Interviewer: The target is an ABM domain-containing protein, with this sequence: MIGVVATLKVQPAKAAEFEKVFLDLAAKVKANEPGCLVYQLTRSKTEEGVYKVLELYASMDALKHHGGTDYFKAAGAAMGPTMAGAPVIEYLDAVE

The starting binder is a nanobody: QVQLVESGGGVVQPGRSLRLSCAASGFSISDNDTGWYRQAPGKQRELVASILFVTDFPNYADSVKGRFTISRDNSKNTMYLQMNSLKPEDTAVYYCAKLAGRTDRDYAEYWGQGTQVTVSS

Folding the sequences together gives this model.
């Protein structure tokens, strides 16, 4: 299993817009991607406008599939105007 | 074992182009973030360009944006750097790299031996 932690920096004034777009994306991921086991948006308790996306994929192929979906690309375009900086993506191996 | 073999370096006049190649073995470039670094004499190694394997999205250093293009051919497990409008300040040893695990710190996990690019009149 492959873990991902995505840190997203959002303009605080646009946080509601960002969350709406992201939650729509998350619903599509849940509905269409059985290989995505966890896809959870979380809000930082200490840094305004900072979010962590907690993700778990059954395989590398499942992760690559997620990155290639039309709705992921569309969500990225819609979220772009709400961002305050480049995303930080961290890849992790599951410990079993 | 992981190997990266750069080629395509040389001596060129300012304003000319070069294309660097990097043949990878021991890992798949389709499953790993990869990039190009350079090191000029007396300077620290710097990231020139990188590409995310999940999205194919490229990143460039400001000093090369608009002039250099990173690309890859997954079927040949080969990465490329097209370098246009070369300047004397682009003179460096160029390395391709397999990147480790975080996009805000394009850490090279493995490097090749490098290929020299020299831009002079």
């Amino acid at each position: 299993m492959i873990g991902v932690v995505a840190t997203l920096k959002v303009q605080p004034a646009k946080a509601a817009e960002f969350e709406k777009v992201f939650l729509d994306l998350a619903a599509k991921v849940k509905a269409n991607e059985p290989g995505c086991l966890v896809y959870q948006l979380t809000r930082s308790k200490t840094e305004e406008g900072v979010y962590k996306v907690l993700e778990l994929y059954a395989s590398m192929d499942a992760l690559k599939h997620h990155g290639g979906t039309d709705y992921f690309k569309a969500a990225g375009a819609a979220m772009g105007p709400t961002m305050a900086g480049a995303p930080v993506i961290e890849y992790l191996d599951a410990v079993e | 074992q992981v190997q990266l073999v750069e080629s395509g370096g040389g001596v060129v006049q300012p304003g000319r182009s070069l294309r660097l190649s990097c043949a990878a073995s021991g890992f798949s470039i389709s499953d790993n973030d990869t990039g190009w670094y350079r090191q000029a004499p007396g300077k620290q190694r710097e990231l020139v360009a990188s590409i995310l394997f999940v999205t194919d999205f490229p990143n460039y250093a400001d000093s090369v944006k608009g002039r250099f293009t990173i690309s890859r051919d997954n079927s040949k497990n080969t990465m490329y750097l097209q370098m246009n409008s070369l300047k004397p300040e682009d003179t460096a040893v160029y390395y391709c790299a397999k990147l480790a695990g975080r996009t805000d710190r394009d850490y090279a996990e493995y490097w090749g031996q490098g290929t020299q690019v020299t831009v002079s009149s």

Designer: All structures and binding effects described here are computed, not measured.

Interviewer: With each chain numbered sequentially, what does changing the binder's threonine 55 to glycine do in CDR2?

Designer: Predicted affinity is higher, and this design becomes the baseline. Both residues only graze the target's Gly67 and Phe72, but the binder's Val54 and Phe57 now settle against Phe72. Glycine may let the loop fit this helical surface more closely. The gain comes despite binder Asp31 losing its packing with target Met60, and binder Thr103 with target Ile89.

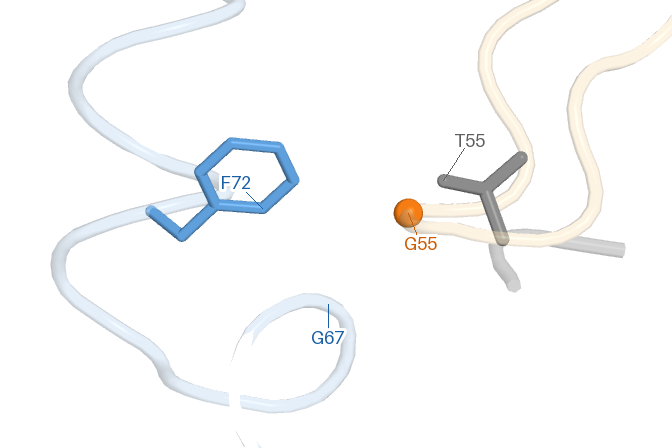
Threonine 55 to glycine, with the old residue in gray, the new in orange, and target Gly67 and Phe72 in blue. Throughout, dashed lines are the polar contacts of just the one model drawn; the text counts only contacts that most of the models share.

Interviewer: What about aspartate 33 to phenylalanine, in CDR1?

Designer: Computed binding goes down sharply. Asp33 rests against the target's Tyr91 and hydrogen-bonds to it, whereas the variant cannot be placed reliably on the target. A phenyl ring cannot make that bond and may be too large for the space. Asp33 stays.

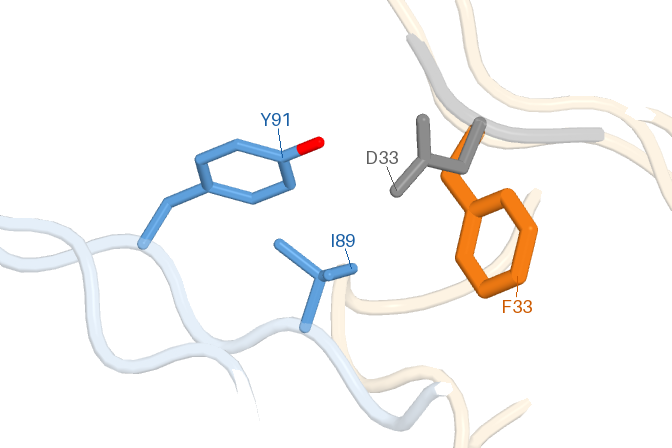
Aspartate 33 to phenylalanine, with the variant laid onto the earlier design's pose beside target Ile89 and Tyr91.

Interviewer: In CDR3, how does arginine 102 to asparagine fare?

Designer: Predicted binding is essentially unchanged, so the baseline keeps arginine. Arg102 lies against the target's Glu90, while Asn102 instead makes a backbone-to-backbone hydrogen bond with Ile89 on the same strand. One interaction may compensate for the other.

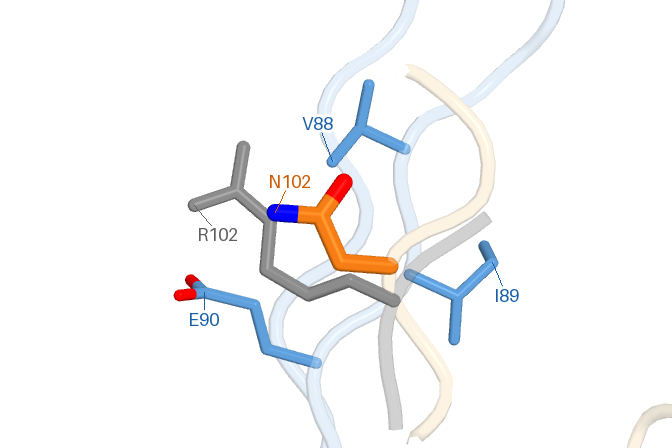
Arginine 102 to asparagine, with target Val88, Ile89 and Glu90.

Interviewer: And next door, glycine 101 to phenylalanine?

Designer: That design is a poorer predicted binder and is set aside. Gly101 only brushes the target strand from Ile89 to Tyr91. The new ring reaches Glu90, but the binder's Arg102 loses its own contact there. A bulky hydrophobic group is probably a poor replacement beside an acidic side chain.

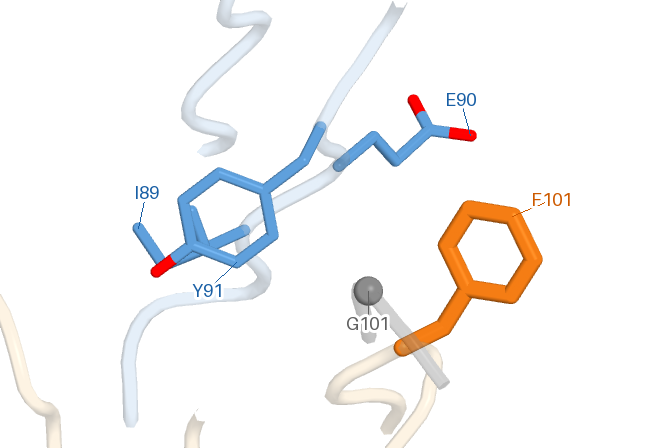
Glycine 101 to phenylalanine, alongside target Ile89, Glu90 and Tyr91.

Interviewer: What happens with arginine 102 to threonine?

Designer: Computed binding holds about level, and the substitution is not kept. Like asparagine, threonine trades the contact with target Glu90 for a main-chain hydrogen bond with Ile89, a bond that needs no particular side chain.

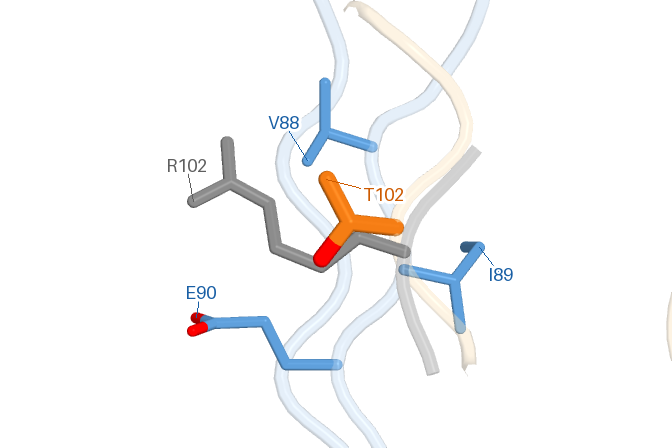
Arginine 102 to threonine, near target Val88, Ile89 and Glu90.

Interviewer: And arginine 102 to tyrosine?

Designer: Predicted affinity is again about the same. Tyrosine gives up target Glu90, makes the backbone bond with Ile89 and also leans on Val88. The added packing brings no clear benefit, so Arg102 remains.

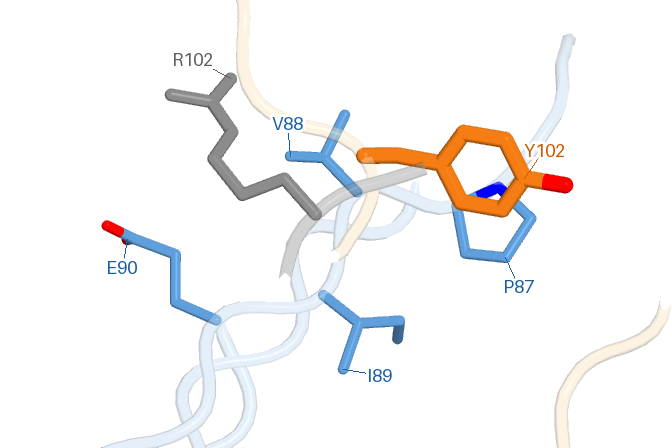
Arginine 102 to tyrosine, with target Pro87, Val88, Ile89 and Glu90.

Interviewer: Back in CDR1, what does aspartate 33 to tyrosine give?

Designer: A far poorer predicted binder. No dependable bound arrangement emerges to compare with aspartate's hold on target Tyr91. Tyrosine can hydrogen-bond, but its hydroxyl sits at the end of a long, rigid ring. Both aromatic results suggest that this spot needs aspartate's short reach, its charge, or both.

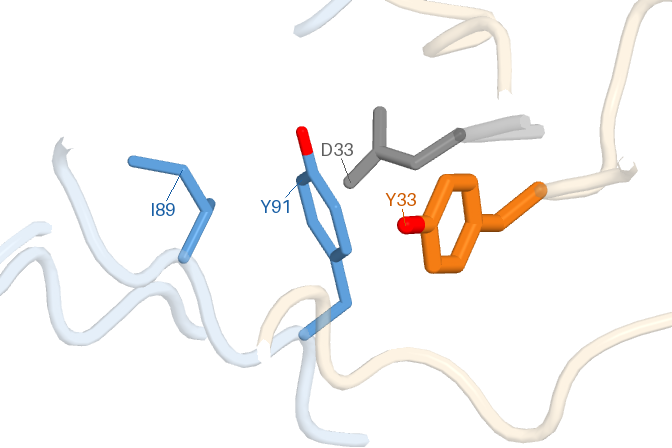
Aspartate 33 to tyrosine, beside target Ile89 and Tyr91.

Interviewer: How about phenylalanine 57 to isoleucine, in CDR2?

Designer: The modelled interface improves, and Ile57 joins Gly55 in the baseline. Phenylalanine touches the target's Phe72 and Gly76. Isoleucine keeps only Phe72, and the binder's Val54 loses its contact with that ring. A smaller, branched side chain may sit more comfortably here, but the contacts alone do not explain the gain.

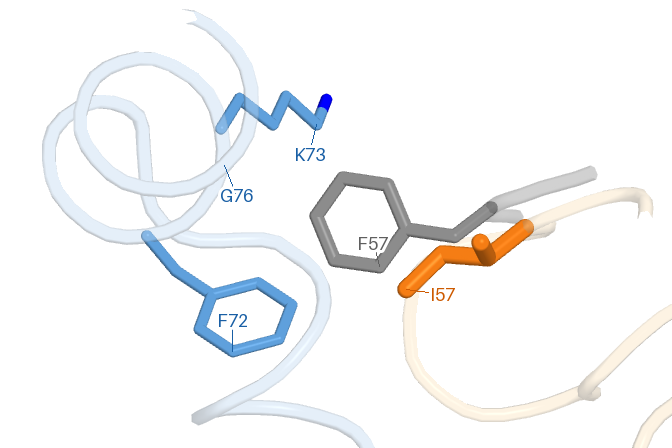
Phenylalanine 57 to isoleucine, with target Phe72, Lys73 and Gly76.

Interviewer: What follows from glycine 55 to tryptophan?

Designer: Predicted binding is greatly reduced, so glycine stays. Gly55 skims the target's Gly67 and Phe72, and with tryptophan the binder's position becomes uncertain. Since threonine also does worse than glycine, the site probably has little room or needs a backbone shape that glycine adopts most easily.

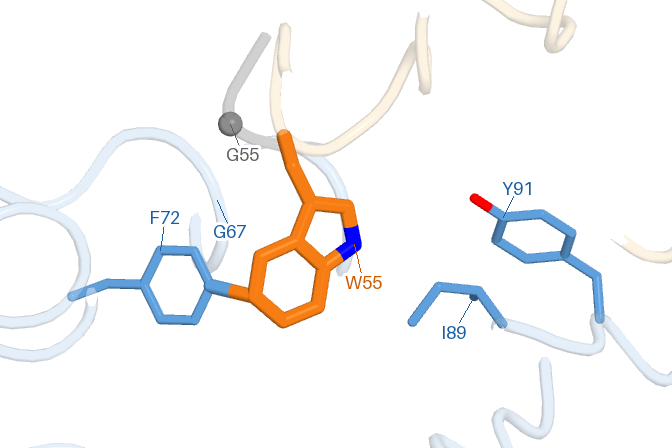
Glycine 55 to tryptophan, among target Gly67, Phe72, Ile89 and Tyr91.

Interviewer: In the same loop, what about phenylalanine 53 to isoleucine?

Designer: Predicted affinity is much lower, and the baseline stands. Phe53 spans the target's helical Met60, Leu63 and Lys64 as well as Tyr91 on the strand. The isoleucine design yields no trustworthy complex. Hydrophobicity alone seems insufficient, and bridging helix and strand may take a broad, flat ring.

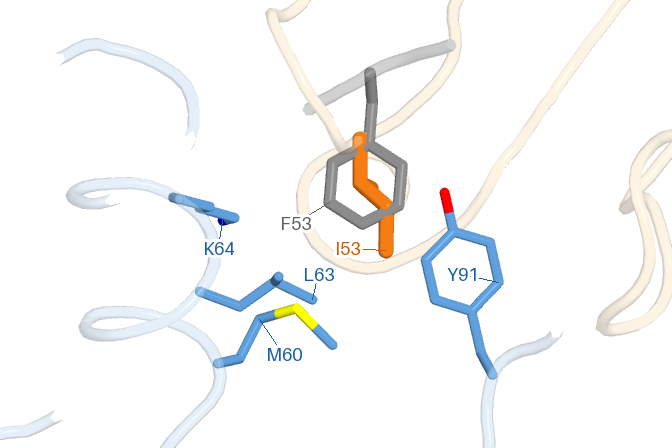
Phenylalanine 53 to isoleucine, with target Met60, Leu63, Lys64 and Tyr91.

Interviewer: How does arginine 102 to phenylalanine compare?

Designer: Computed binding hardly moves, and arginine is retained. The ring lies on target Ile89 where arginine meets Glu90, while the binder's Leu52 loses its contact with Ile89. That looks like packing redistributed with little net gain.

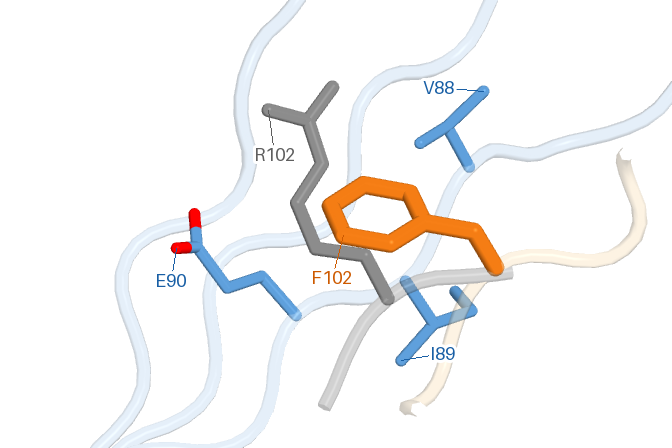
Arginine 102 to phenylalanine, next to target Val88, Ile89 and Glu90.

Interviewer: And valine 54 to phenylalanine, in CDR2?

Designer: The modelled interface deteriorates, so valine stays. Val54 sits against the target's Leu63, and phenylalanine keeps that contact while adding Phe72 and Tyr91. Touching more of the target does not help here. The ring might strain the loop's fit, though the contacts show no cause.

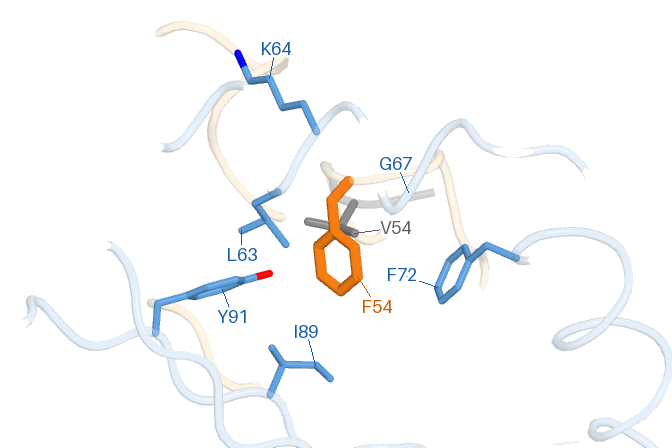
Valine 54 to phenylalanine, with target residues including Leu63, Phe72 and Tyr91.

Interviewer: What does aspartate 106 to valine do in CDR3?

Designer: Computed binding goes up, and Val106 enters the baseline. Aspartate has no consistent partner, whereas valine nestles against the target's Val88, plausibly covering a hydrophobic patch on the strand. Binder Thr103 also gains a hydrogen bond from its backbone to target Thr7, while binder Arg102 lets go of target Glu90, suggesting that the loop shifts.

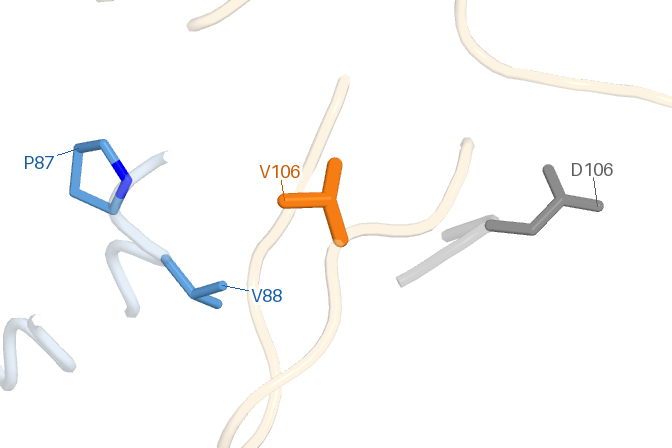
Aspartate 106 to valine, with the old binder laid onto the new pose near target Pro87 and Val88.

Interviewer: What about glycine 101 to alanine?

Designer: Predicted binding is about unchanged, and glycine is kept. In this baseline Gly101 makes a backbone hydrogen bond with target Ile89, while alanine touches Glu90 instead. The position appears to tolerate a methyl group better than the phenyl ring seen earlier.

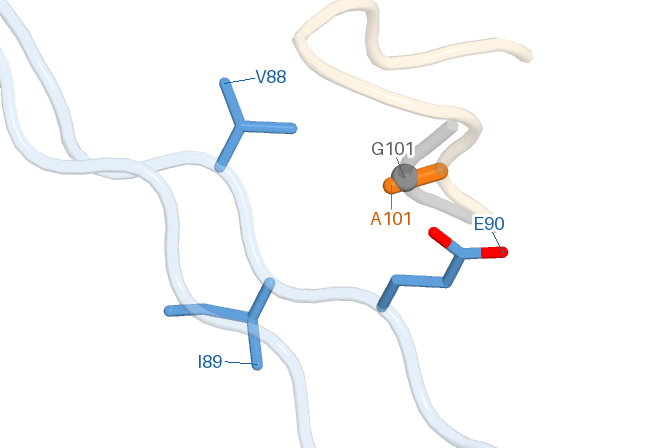
Glycine 101 to alanine, beside target Val88, Ile89 and Glu90.

Interviewer: And threonine 103 to glycine?

Designer: This is a better predicted binder and becomes the baseline. The backbone hydrogen bond to target Thr7 survives, and the binder's neighbouring Asp104 now lies against target Lys9 and forms a salt bridge with it. Removing the branched side chain may free the loop to bring those charges together.

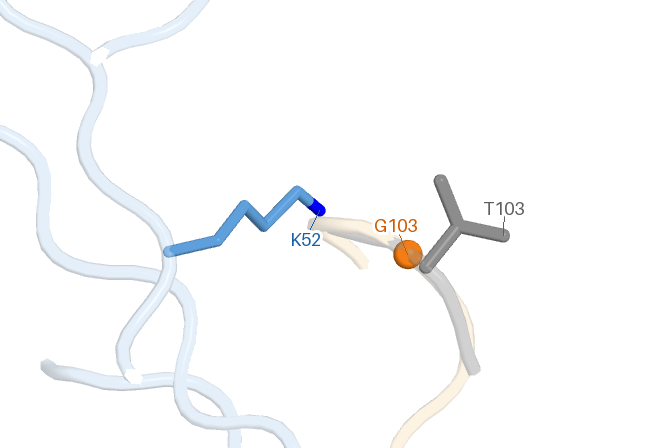
Threonine 103 to glycine, with target Lys52.

Interviewer: How does aspartate 104 to tyrosine turn out?

Designer: Predicted affinity stays roughly level, so Asp104 remains. Aspartate pairs with the target's Lys9 but is also near its negatively charged Glu47. Tyrosine gives up the salt bridge, contacts target Thr7, Glu47 and Val50, and hydrogen-bonds to Glu47. New packing and less repulsion may offset the lost attraction.

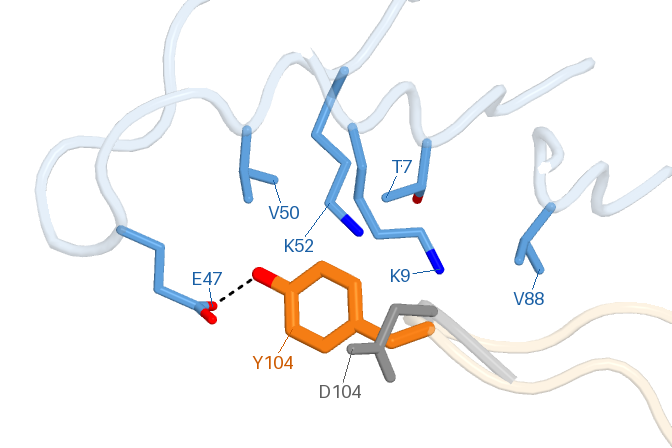
Aspartate 104 to tyrosine, with target residues including Thr7, Lys9, Glu47 and Val50.

Interviewer: What about glycine 103 to serine?

Designer: Computed binding is much the same, and glycine stays. Both residues bond to target Thr7 through the backbone. Since serine is tolerated, threonine's drawback is probably its branched bulk rather than its hydroxyl.

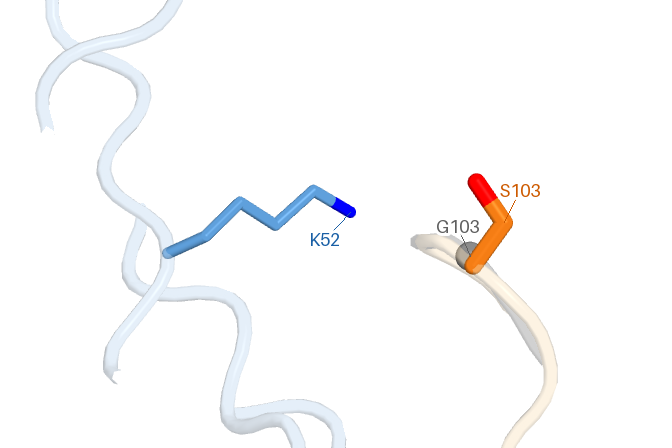
Glycine 103 to serine, with target Lys52.

Interviewer: Which design comes out best overall?

Designer: The one combining threonine 55 to glycine, phenylalanine 57 to isoleucine, aspartate 106 to valine and threonine 103 to glycine. It is a far better predicted binder than the start, and its interface is modelled with confidence.

Its sequence is: QVQLVESGGGVVQPGRSLRLSCAASGFSISDNDTGWYRQAPGKQRELVASILFVGDIPNYADSVKGRFTISRDNSKNTMYLQMNSLKPEDTAVYYCAKLAGRGDRVYAEYWGQGTQVTVSS

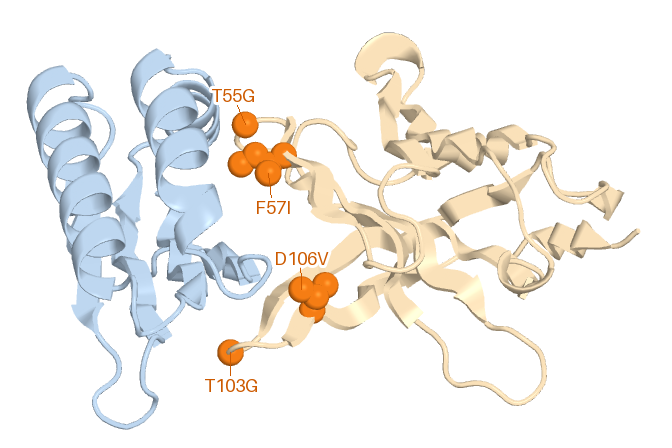
The whole final complex, with the target in pale blue, the binder in pale orange and side chains that differ from the start as orange spheres.

Interviewer: So what does this target want from a binder?

Designer: Around the target's Tyr91, the predictions favor the binder's short, hydrogen-bonding Asp33 and its aromatic Phe53, which also reaches Met60, Leu63 and Lys64 on the helix. Nearby, binder Asp31 touches target Met60 and forms a salt bridge with Lys64. Compact hydrophobic side chains are favored at binder positions 54, 57 and 106, facing target Leu63, Phe72 and Val88 respectively. Binder Leu52 and Asn59 add contacts with target Ile89 and Ala86, although, like Asp31, they are not tested by substitution.

In CDR3, the predictions favor small residues at 101 and 103, where glycines bond through the backbone to target Ile89 and Thr7. Binder position 102 accepts varied side chains, and 104 can use either aspartate against target Lys9 or tyrosine against Glu47.

On the binder, the predictions argue against aromatic rings at 33, 54 and 101, against trading the ring at 53 for isoleucine, and against added bulk at 55, where they favor glycine.